# Tuning a minibinder against a DUF6314 protein

The surface this binder covers is mostly β-sheet, with a mix of aromatic, aliphatic and charged side chains and some loops and a short helix at its margins. It belongs to a DUF6314 domain-containing protein from Alphaproteobacteria, and the sequence may represent just one domain. The binder has 77 residues.

Target sequence: MGLLRGASRWRRPDHLRRPMGQCHLRRAGAVMRLDDLRGRWSVERVIEDHRADLTGRFEGEAIWSPDANGLVQTEVGVLHYGSASPMQATRRYLWRAQGEGIAVFFDDARPFHIVPAPGQEALHDCPPDTYRVRYAFTGLDAFTTVWHVTGPRKHMTLTTRFTCKPA

Starting binder: MRLPTLDLFPGARVYPGSVPSSPATRRLIELFYAIYGDGNTDPALEAEFDRLIRENRDDPEFRDFATALGFAEELRP

A model of the two together, with the target as the first chain:
């Protein structure tokens, strides 16, 4: 009760008073540290809808901005999906240090997943659907996620590249 | 419209149109990234952000995006 509801009450994070550097992955190829994500990232996502035999694409930006308990990931951009007219899309998740790892939550504080070690897969089971993710760190300024989604009405692969944006 | 098909990933929201139709909503997103992404502490930007919310809280598109960015509380009268 009250644990994550306060995440959206800050008007401005305290540490944004310092000049924001470029996002910086200090442990590429190892365990990701939460502070490495702070900042502004380009987002390019390819969505393969295997059930509908369609491809979608998202282009936008994400911020990992501080809150009282960690970081908030906020994405805004444009989704192109099949022959549909382009649409705006958003995402928002809460990111928290948890021991040496990182836990990710939905914006209502329900658990989403734990960021897996390189080469490992994390699972989010939301019946009837299953969501599996791998993270790949390609350098100090970029990483990729691959989500596999399976369920009675879903069969999708979402590949996202996050690239650090200069300030 | 095939919104259930496009609501395919948890925590994602999808909206009609390739850009927000109102200039105020477009400006909201710009100010959000300047203040919270780039860390710009210019008091004028923060004042503009607050004013934008006050003046546009009744616009359904603006409300949707402000909520998605985490400012639901500020939308209250």

All structures and binding outcomes here are computed, and none has been tested by experiment.

At the outset, the binder's L8, F9 and P10 form a loop that rests against a largely hydrophobic pocket on the target. A short binder strand follows, making backbone hydrogen bonds to the target's Q88 and T90. Helix 1 of the binder lies across the target's I63, T74 and V76, while helix 3 meets its T90.

Each round makes one or two replacements in the binder and compares the result with the current lead, the best design up to that point.

## The helices and the loops flanking the strand

Round 1 combines Y to F at position 36 with E to R at position 73, and the pair is predicted to be neutral. In helix 1, Y36 only grazes the target's W10, L16, I63 and S65, and phenylalanine keeps a similarly light touch on all but W10. Position 73, in helix 4, has no lasting contact with either charge. Elsewhere, the binder's A12 leaves the target's R91 and its Y15 loses a hydrogen bond to the target's T90, at no evident cost. The starting design remains the current lead.

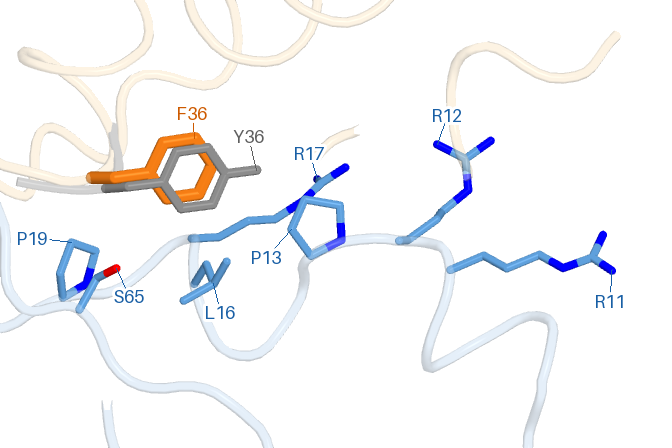
Y to F at binder position 36 near the target's L16, R17 and S65, with the old side chain in gray, the new one in orange and target residues in blue. Dashes in these pictures mark polar contacts in a single prediction; some don't hold up in repeat predictions, and the text doesn't count them.

Round 2 tries G to L at position 17, and predicted binding is weaker. G17 sits in the loop after the strand and just brushes the target's M87. The leucine variant cannot be placed reliably on the target, so there are no new contacts to read. This particular loop sequence may need glycine's freedom to bend, though that is only an inference. The replacement is dropped.

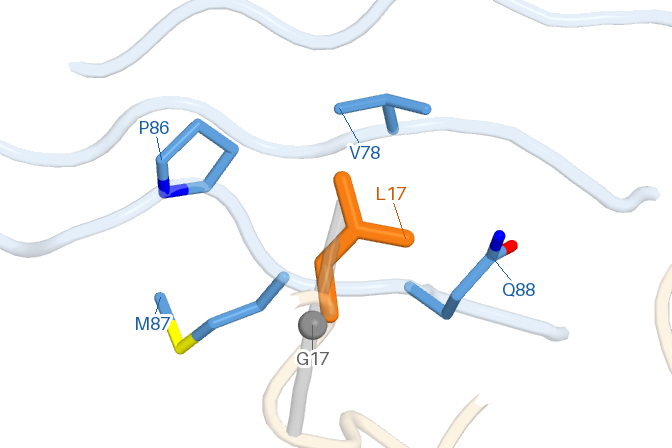
G to L at binder position 17, with the target's V78, P86, M87 and Q88.

In round 3, P to L at position 10 is predicted to be strongly deleterious. P10 nestles against the target's F106 and Y131, and its backbone hydrogen-bonds to the target's Y93. With leucine, no dependable arrangement of the complex emerges. Proline restricts the backbone while offering a compact nonpolar ring, and leucine probably cannot hold this loop in the same way. Proline stays.

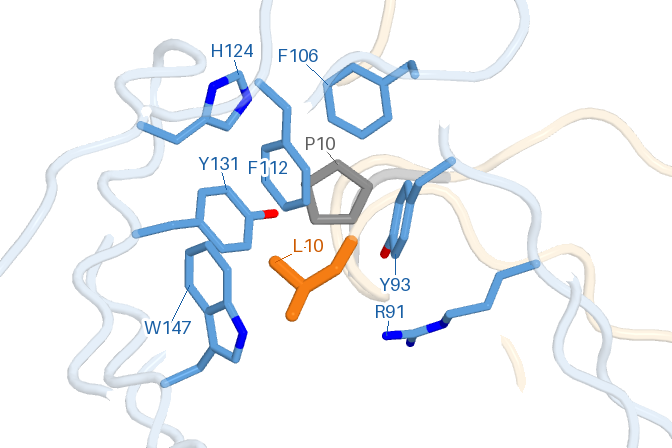
P to L at binder position 10, among the target's Y93, F106, F112 and Y131.

Round 4 makes E to D at position 46, which leaves predicted binding about the same. E46, in helix 2, has no persistent partner on the target, whereas the shorter aspartate forms a salt bridge with the target's R17. Ion pairs at an exposed rim often add little, because water already solvates both charges well. The current lead keeps its glutamate.

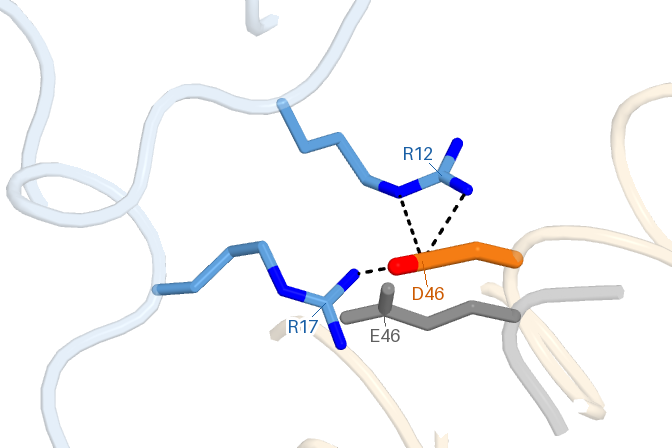
E to D at binder position 46, beside the target's R12 and R17.

## The pocket loop and the paired strand

Round 5 brings R to Y at position 13, and predicted binding weakens. R13 belongs to the binder's strand and pairs backbone to backbone with the target's T90. Tyrosine could in principle make the same bond, yet the variant has no trustworthy placement. A bulky, rigid ring may fit here less well than a flexible polar side chain, but the contacts do not settle the cause. Tyrosine is not kept.

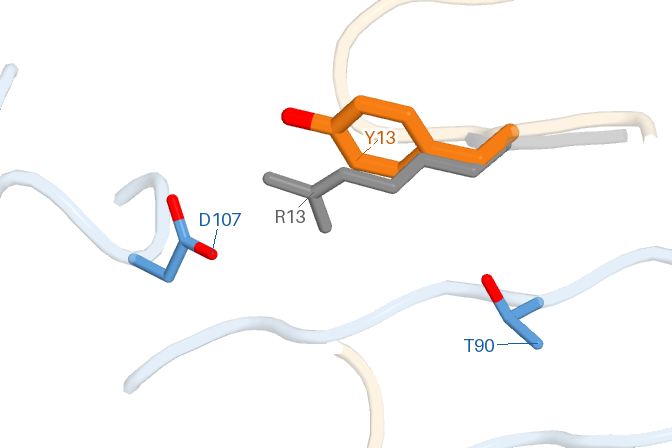
R to Y at binder position 13, with the target's T90 and D107.

For round 6, F to L at position 9 goes in with P to Y at position 10, and the combination is predicted to be neutral. F9 normally fills the pocket formed by the target's R91, F112, Y131, W147, V149 and L158. The smaller L9 merely skims the target's R91 and Y93. Y10 gives up proline's contacts and leans on the target's I47 and L158 instead.

The binder also docks differently, so this looks like an alternative arrangement of similar predicted quality. It does not show that the original one tolerates either replacement, and neither is carried forward.

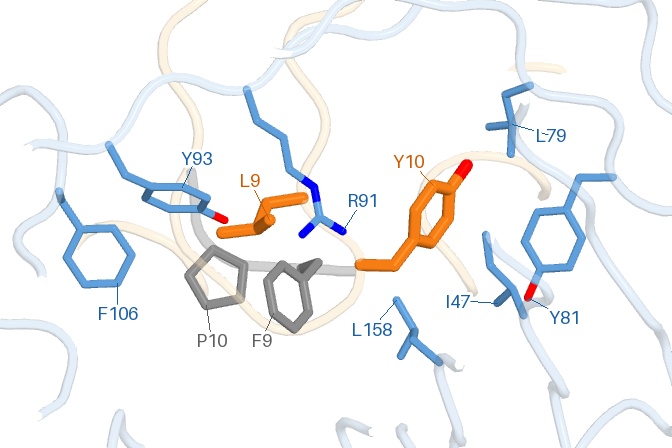
F to L at binder position 9 and P to Y at position 10, with the target's I47, R91, Y93 and L158.

Round 7 pairs F to Y at position 9 with D to T at position 50, and predicted binding is much weaker. The modelled complex becomes too uncertain to interpret. D50, in helix 2, has no regular target contact in the current lead, which puts suspicion on position 9, where tyrosine would push a hydroxyl into a mostly nonpolar pocket. An effect of threonine on the binder's own helix cannot be excluded. Both replacements are discarded.

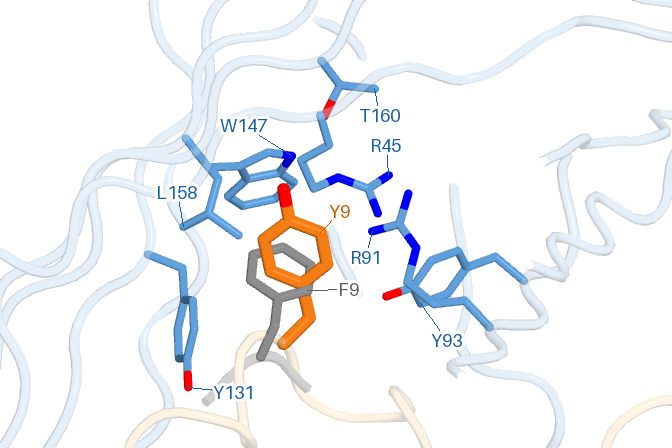
F to Y at binder position 9, with the target's R91, Y131, W147 and L158.

In round 8, Y to N at position 15 is predicted to be deleterious. Y15 pairs its backbone with the target's Q88, lies across the target's Q88, A89 and T90, and hydrogen-bonds to that threonine. The asparagine variant finds no convincing position on the target. Asparagine covers far less surface and is a poorer strand former, either of which could loosen the pairing. The starting design is still the current lead.

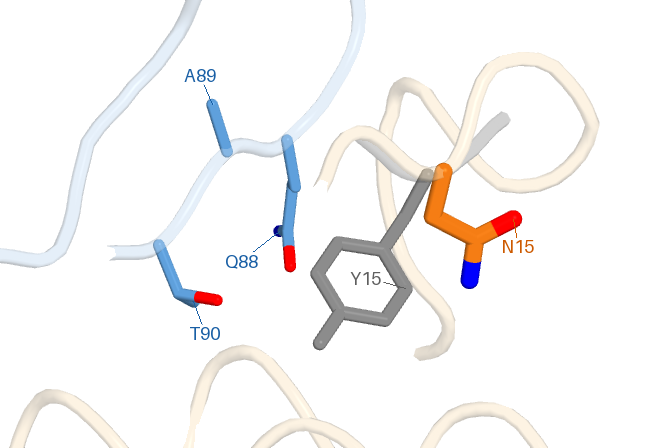
Y to N at binder position 15, alongside the target's Q88, A89 and T90.

## The strand and its adjoining loops

Round 9 introduces S to P at position 18 and F to M at position 65, and predicted binding is much stronger. S18 only glances off the target's M87 and Q88, while P18 settles onto the target's V78. In helix 3, M65 keeps phenylalanine's contact with the target's T90 but not with Q88. The binder's E74 also reaches the target's W10, while the A12 contact and Y15 hydrogen bond lost in round 1 disappear here too.

Proline plausibly stiffens the loop as it adds nonpolar contact, and flexible methionine may let helix 3 sit more comfortably. Their shares cannot be separated, and both enter the new current lead.

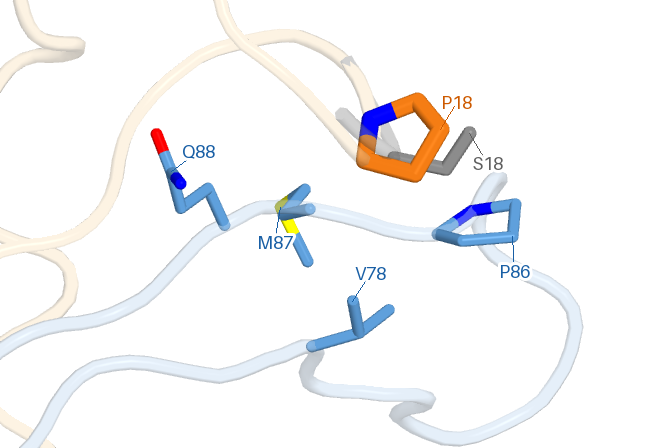
S to P at binder position 18, with the target's V78, P86, M87 and Q88.

Round 10 tests G to Q at position 11, with no real change in predicted binding. G11, just ahead of the strand, lightly touches the target's T90 to Y93 stretch and F106. Glutamine rests against the target's F106 and D107 and hydrogen-bonds to the D107 backbone. Meanwhile, the binder's R13 loses the salt bridge it makes to D107 in the current lead, and its Y15 and E74 lose packing with the target's T90 and W10, respectively. Gains and losses seem to cancel, and glycine stays.

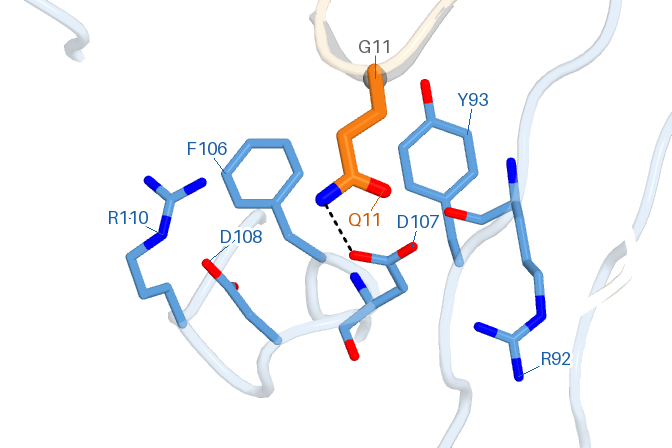
G to Q at binder position 11, near the target's Y93, F106, D107 and R110.

Round 11 takes F to Y at position 9 together with I to K at position 29, and the pair is predicted to be deleterious. Y9 still meets the target's R91, W147 and L158 but loses its F112 and Y131. In helix 1, position 29 makes only faint contact, whether as isoleucine near the target's Q88 or lysine near its V76 and Q88. The binder shifts, gaining some contacts while losing others, including the backbone bond from its G17 to the target's Q88.

Tyrosine at 9 has now appeared in two variants with weaker predicted binding. That fits a pocket that disfavors the hydroxyl, although each had a second replacement. The current lead is unchanged.

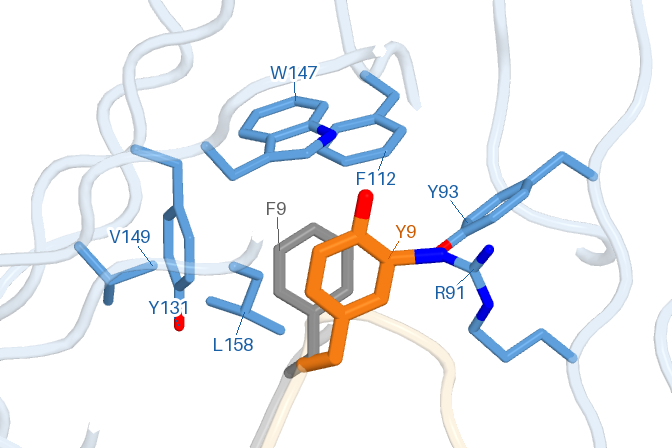
F to Y at binder position 9, surrounded by the target's R91, F112, Y131, W147 and L158.

In round 12, R to Q at position 13 accompanies G to L at position 17, and predicted binding is stronger. Q13 keeps the backbone bond to the target's T90 while giving up the salt bridge to its D107. L17 keeps the backbone bond to the target's Q88. These contacts offer no clear reason for the gain.

The same leucine was predicted to be deleterious in round 2, so context matters. The neighboring P18 may now shape the loop to accept it, or Q13 may account for the improvement. Both replacements join the current lead.

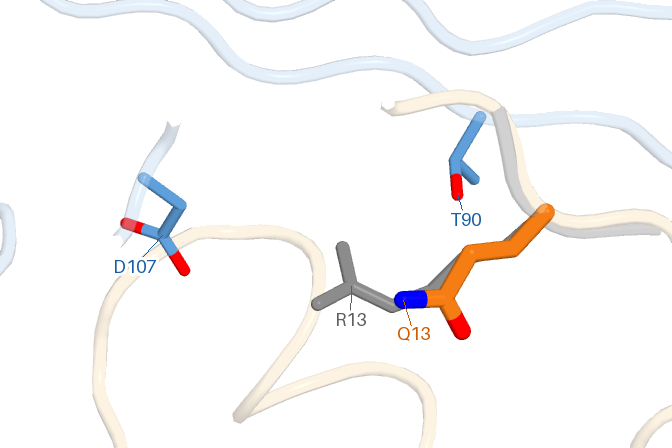
R to Q at binder position 13, with the target's T90 and D107.

## Helix 1 across the sheet

Round 13 combines V to S at position 19 with F to V at position 32, giving weaker predicted binding. V19 has only a marginal contact with the target's Q88, and serine has none that lasts. F32 spans the target's W10, I63 and T74, whereas valine reaches only W10. The loop also rearranges: the binder's L17 trades its backbone bond for packing on the target's V78, P86 and M87, and P18 loses its hold there. Removing the large ring is a plausible cause, but the loop change may contribute. Neither replacement survives.

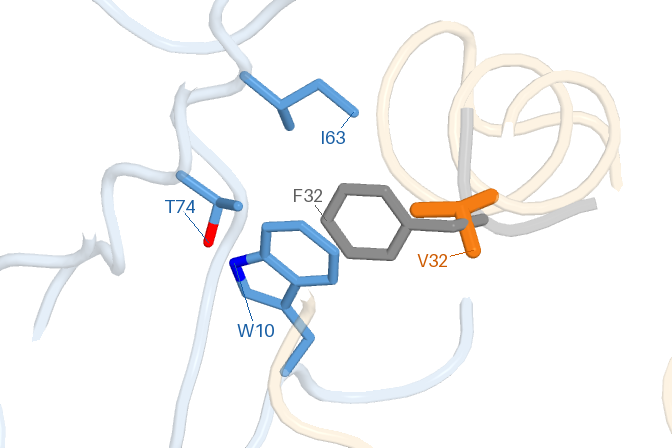
F to V at binder position 32, with the target's W10, I63 and T74.

Round 14 makes F to M at position 32 and G to I at position 37, a pairing predicted to be strongly deleterious. No credible docking remains. Methionine lacks the flat ring that F32 lays on the sheet. G37 sits close to the target's G39, R40 and I63, where a branched side chain may not fit. Either could be responsible, and the current lead retains both original residues.

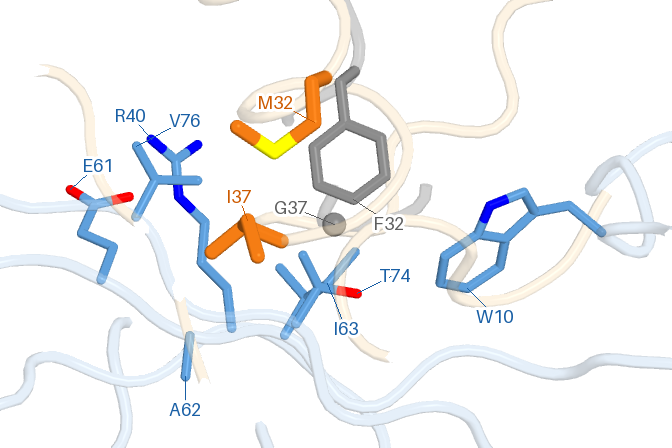
F to M at binder position 32 and G to I at position 37, laid onto the earlier design's pose, with the target's W10, R40, I63 and T74.

Round 15 tries Y to I at position 33, which is predicted to be beneficial. Y33 lies against the target's R40, E61 and I63 and hydrogen-bonds to the backbone of its V76. Isoleucine keeps only R40 and I63, but the binder's I29 now engages the target's V76, and its Y36 engages the target's S65. The smaller hydrophobic side chain seems to let the helix seat better, outweighing the lost hydrogen bond. This single replacement gives the new current lead.

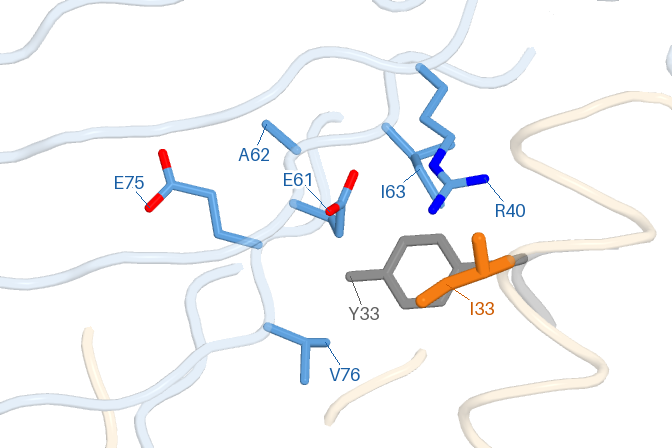
Y to I at binder position 33, with the target's R40, E61, I63 and V76.

## The approach to the strand, and helix 3

In round 16, L to A at position 6 and A to L at position 12 leave predicted binding essentially unchanged. Alanine at 6 forfeits the loop's contact with the target's M87. A12 fits against the target's R91 in the current lead, but the larger leucine only brushes its A89, T90 and R91. The binder's F9 also loses R91, while its I53 and E74 pick up the target's W10, perhaps in compensation. Neither replacement is adopted.

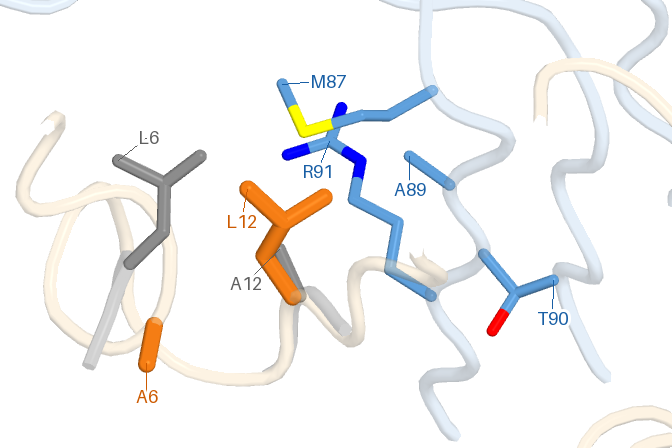
A to L at binder position 12 and L to A at position 6, with the target's M87, A89, T90 and R91.

Round 17 pairs G to D at position 11 with A to S at position 68, and predicted binding is far weaker. D11 contacts the target's F106 and forms a salt bridge with its R110, but also sits near its like-charged D108. In helix 3, S68 touches the target's T90 just as alanine does. The binder shifts, and its F9, A12 and P18 lose the target's V149, R91 and V78, respectively.

Since uncharged glutamine was tolerated at 11, repulsion is a more likely explanation than size, though serine's part is untested. Both replacements are rejected.

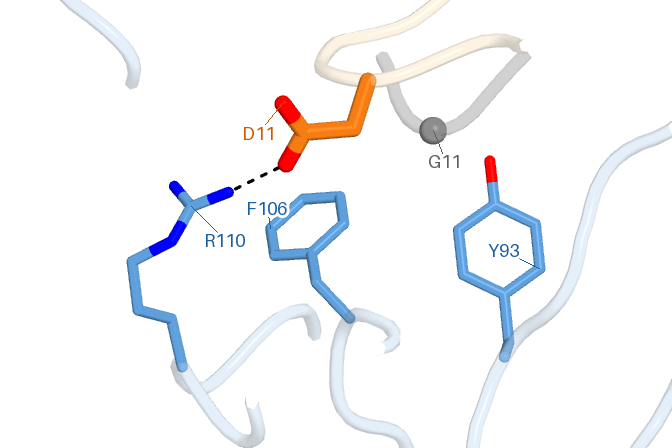
G to D at binder position 11, with the target's Y93, F106 and R110.

## What the target wants from a binder

The best design overall comes from round 15 and carries Q13, L17, P18, I33 and M65. Its predicted binding is much stronger than the starting design's, and its interface is modelled with confidence.

Final binder: MRLPTLDLFPGAQVYPLPVPSSPATRRLIELFIAIYGDGNTDPALEAEFDRLIRENRDDPEFRDMATALGFAEELRP

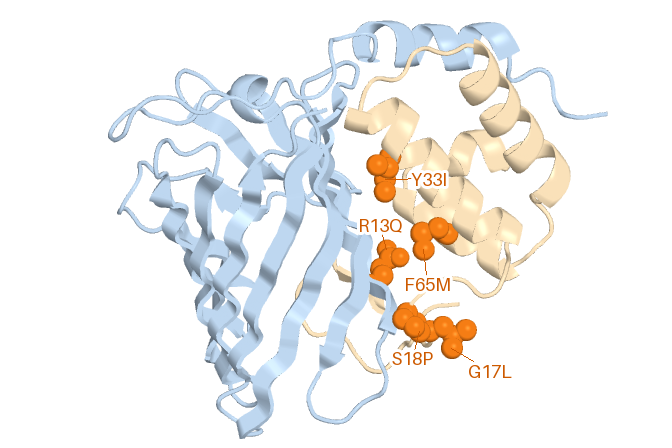
The whole final complex, with the target in pale blue, the binder in pale orange and the side chains that differ from the start as orange spheres.

The predictions favor phenylalanine at binder position 9, in the pocket lined by the target's F112, Y131 and W147, with proline at 10 beside it. They favor a strand whose positions 13, 15 and 17 make backbone bonds to the target's T90 and Q88, with a flexible polar side chain at 13 and tyrosine at 15. Proline at 18, against the target's V78, is favored together with methionine at 65, against its T90. Leucine at 17 is supported only alongside these and Q13.

On helix 1, the predictions favor phenylalanine at 32 and a compact hydrophobic residue, isoleucine, at 33, both meeting the target's I63. Glycine is the cautious choice at 37.

The single replacements to avoid are leucine at 10, tyrosine at 13 and asparagine at 15. Paired replacements also warn, less firmly, against a hydroxyl at 9, a negative charge at 11 and loss of the ring at 32. Added salt bridges bring no predicted gain in these rounds, so on this surface the predictions favor close nonpolar fit and intact backbone pairing.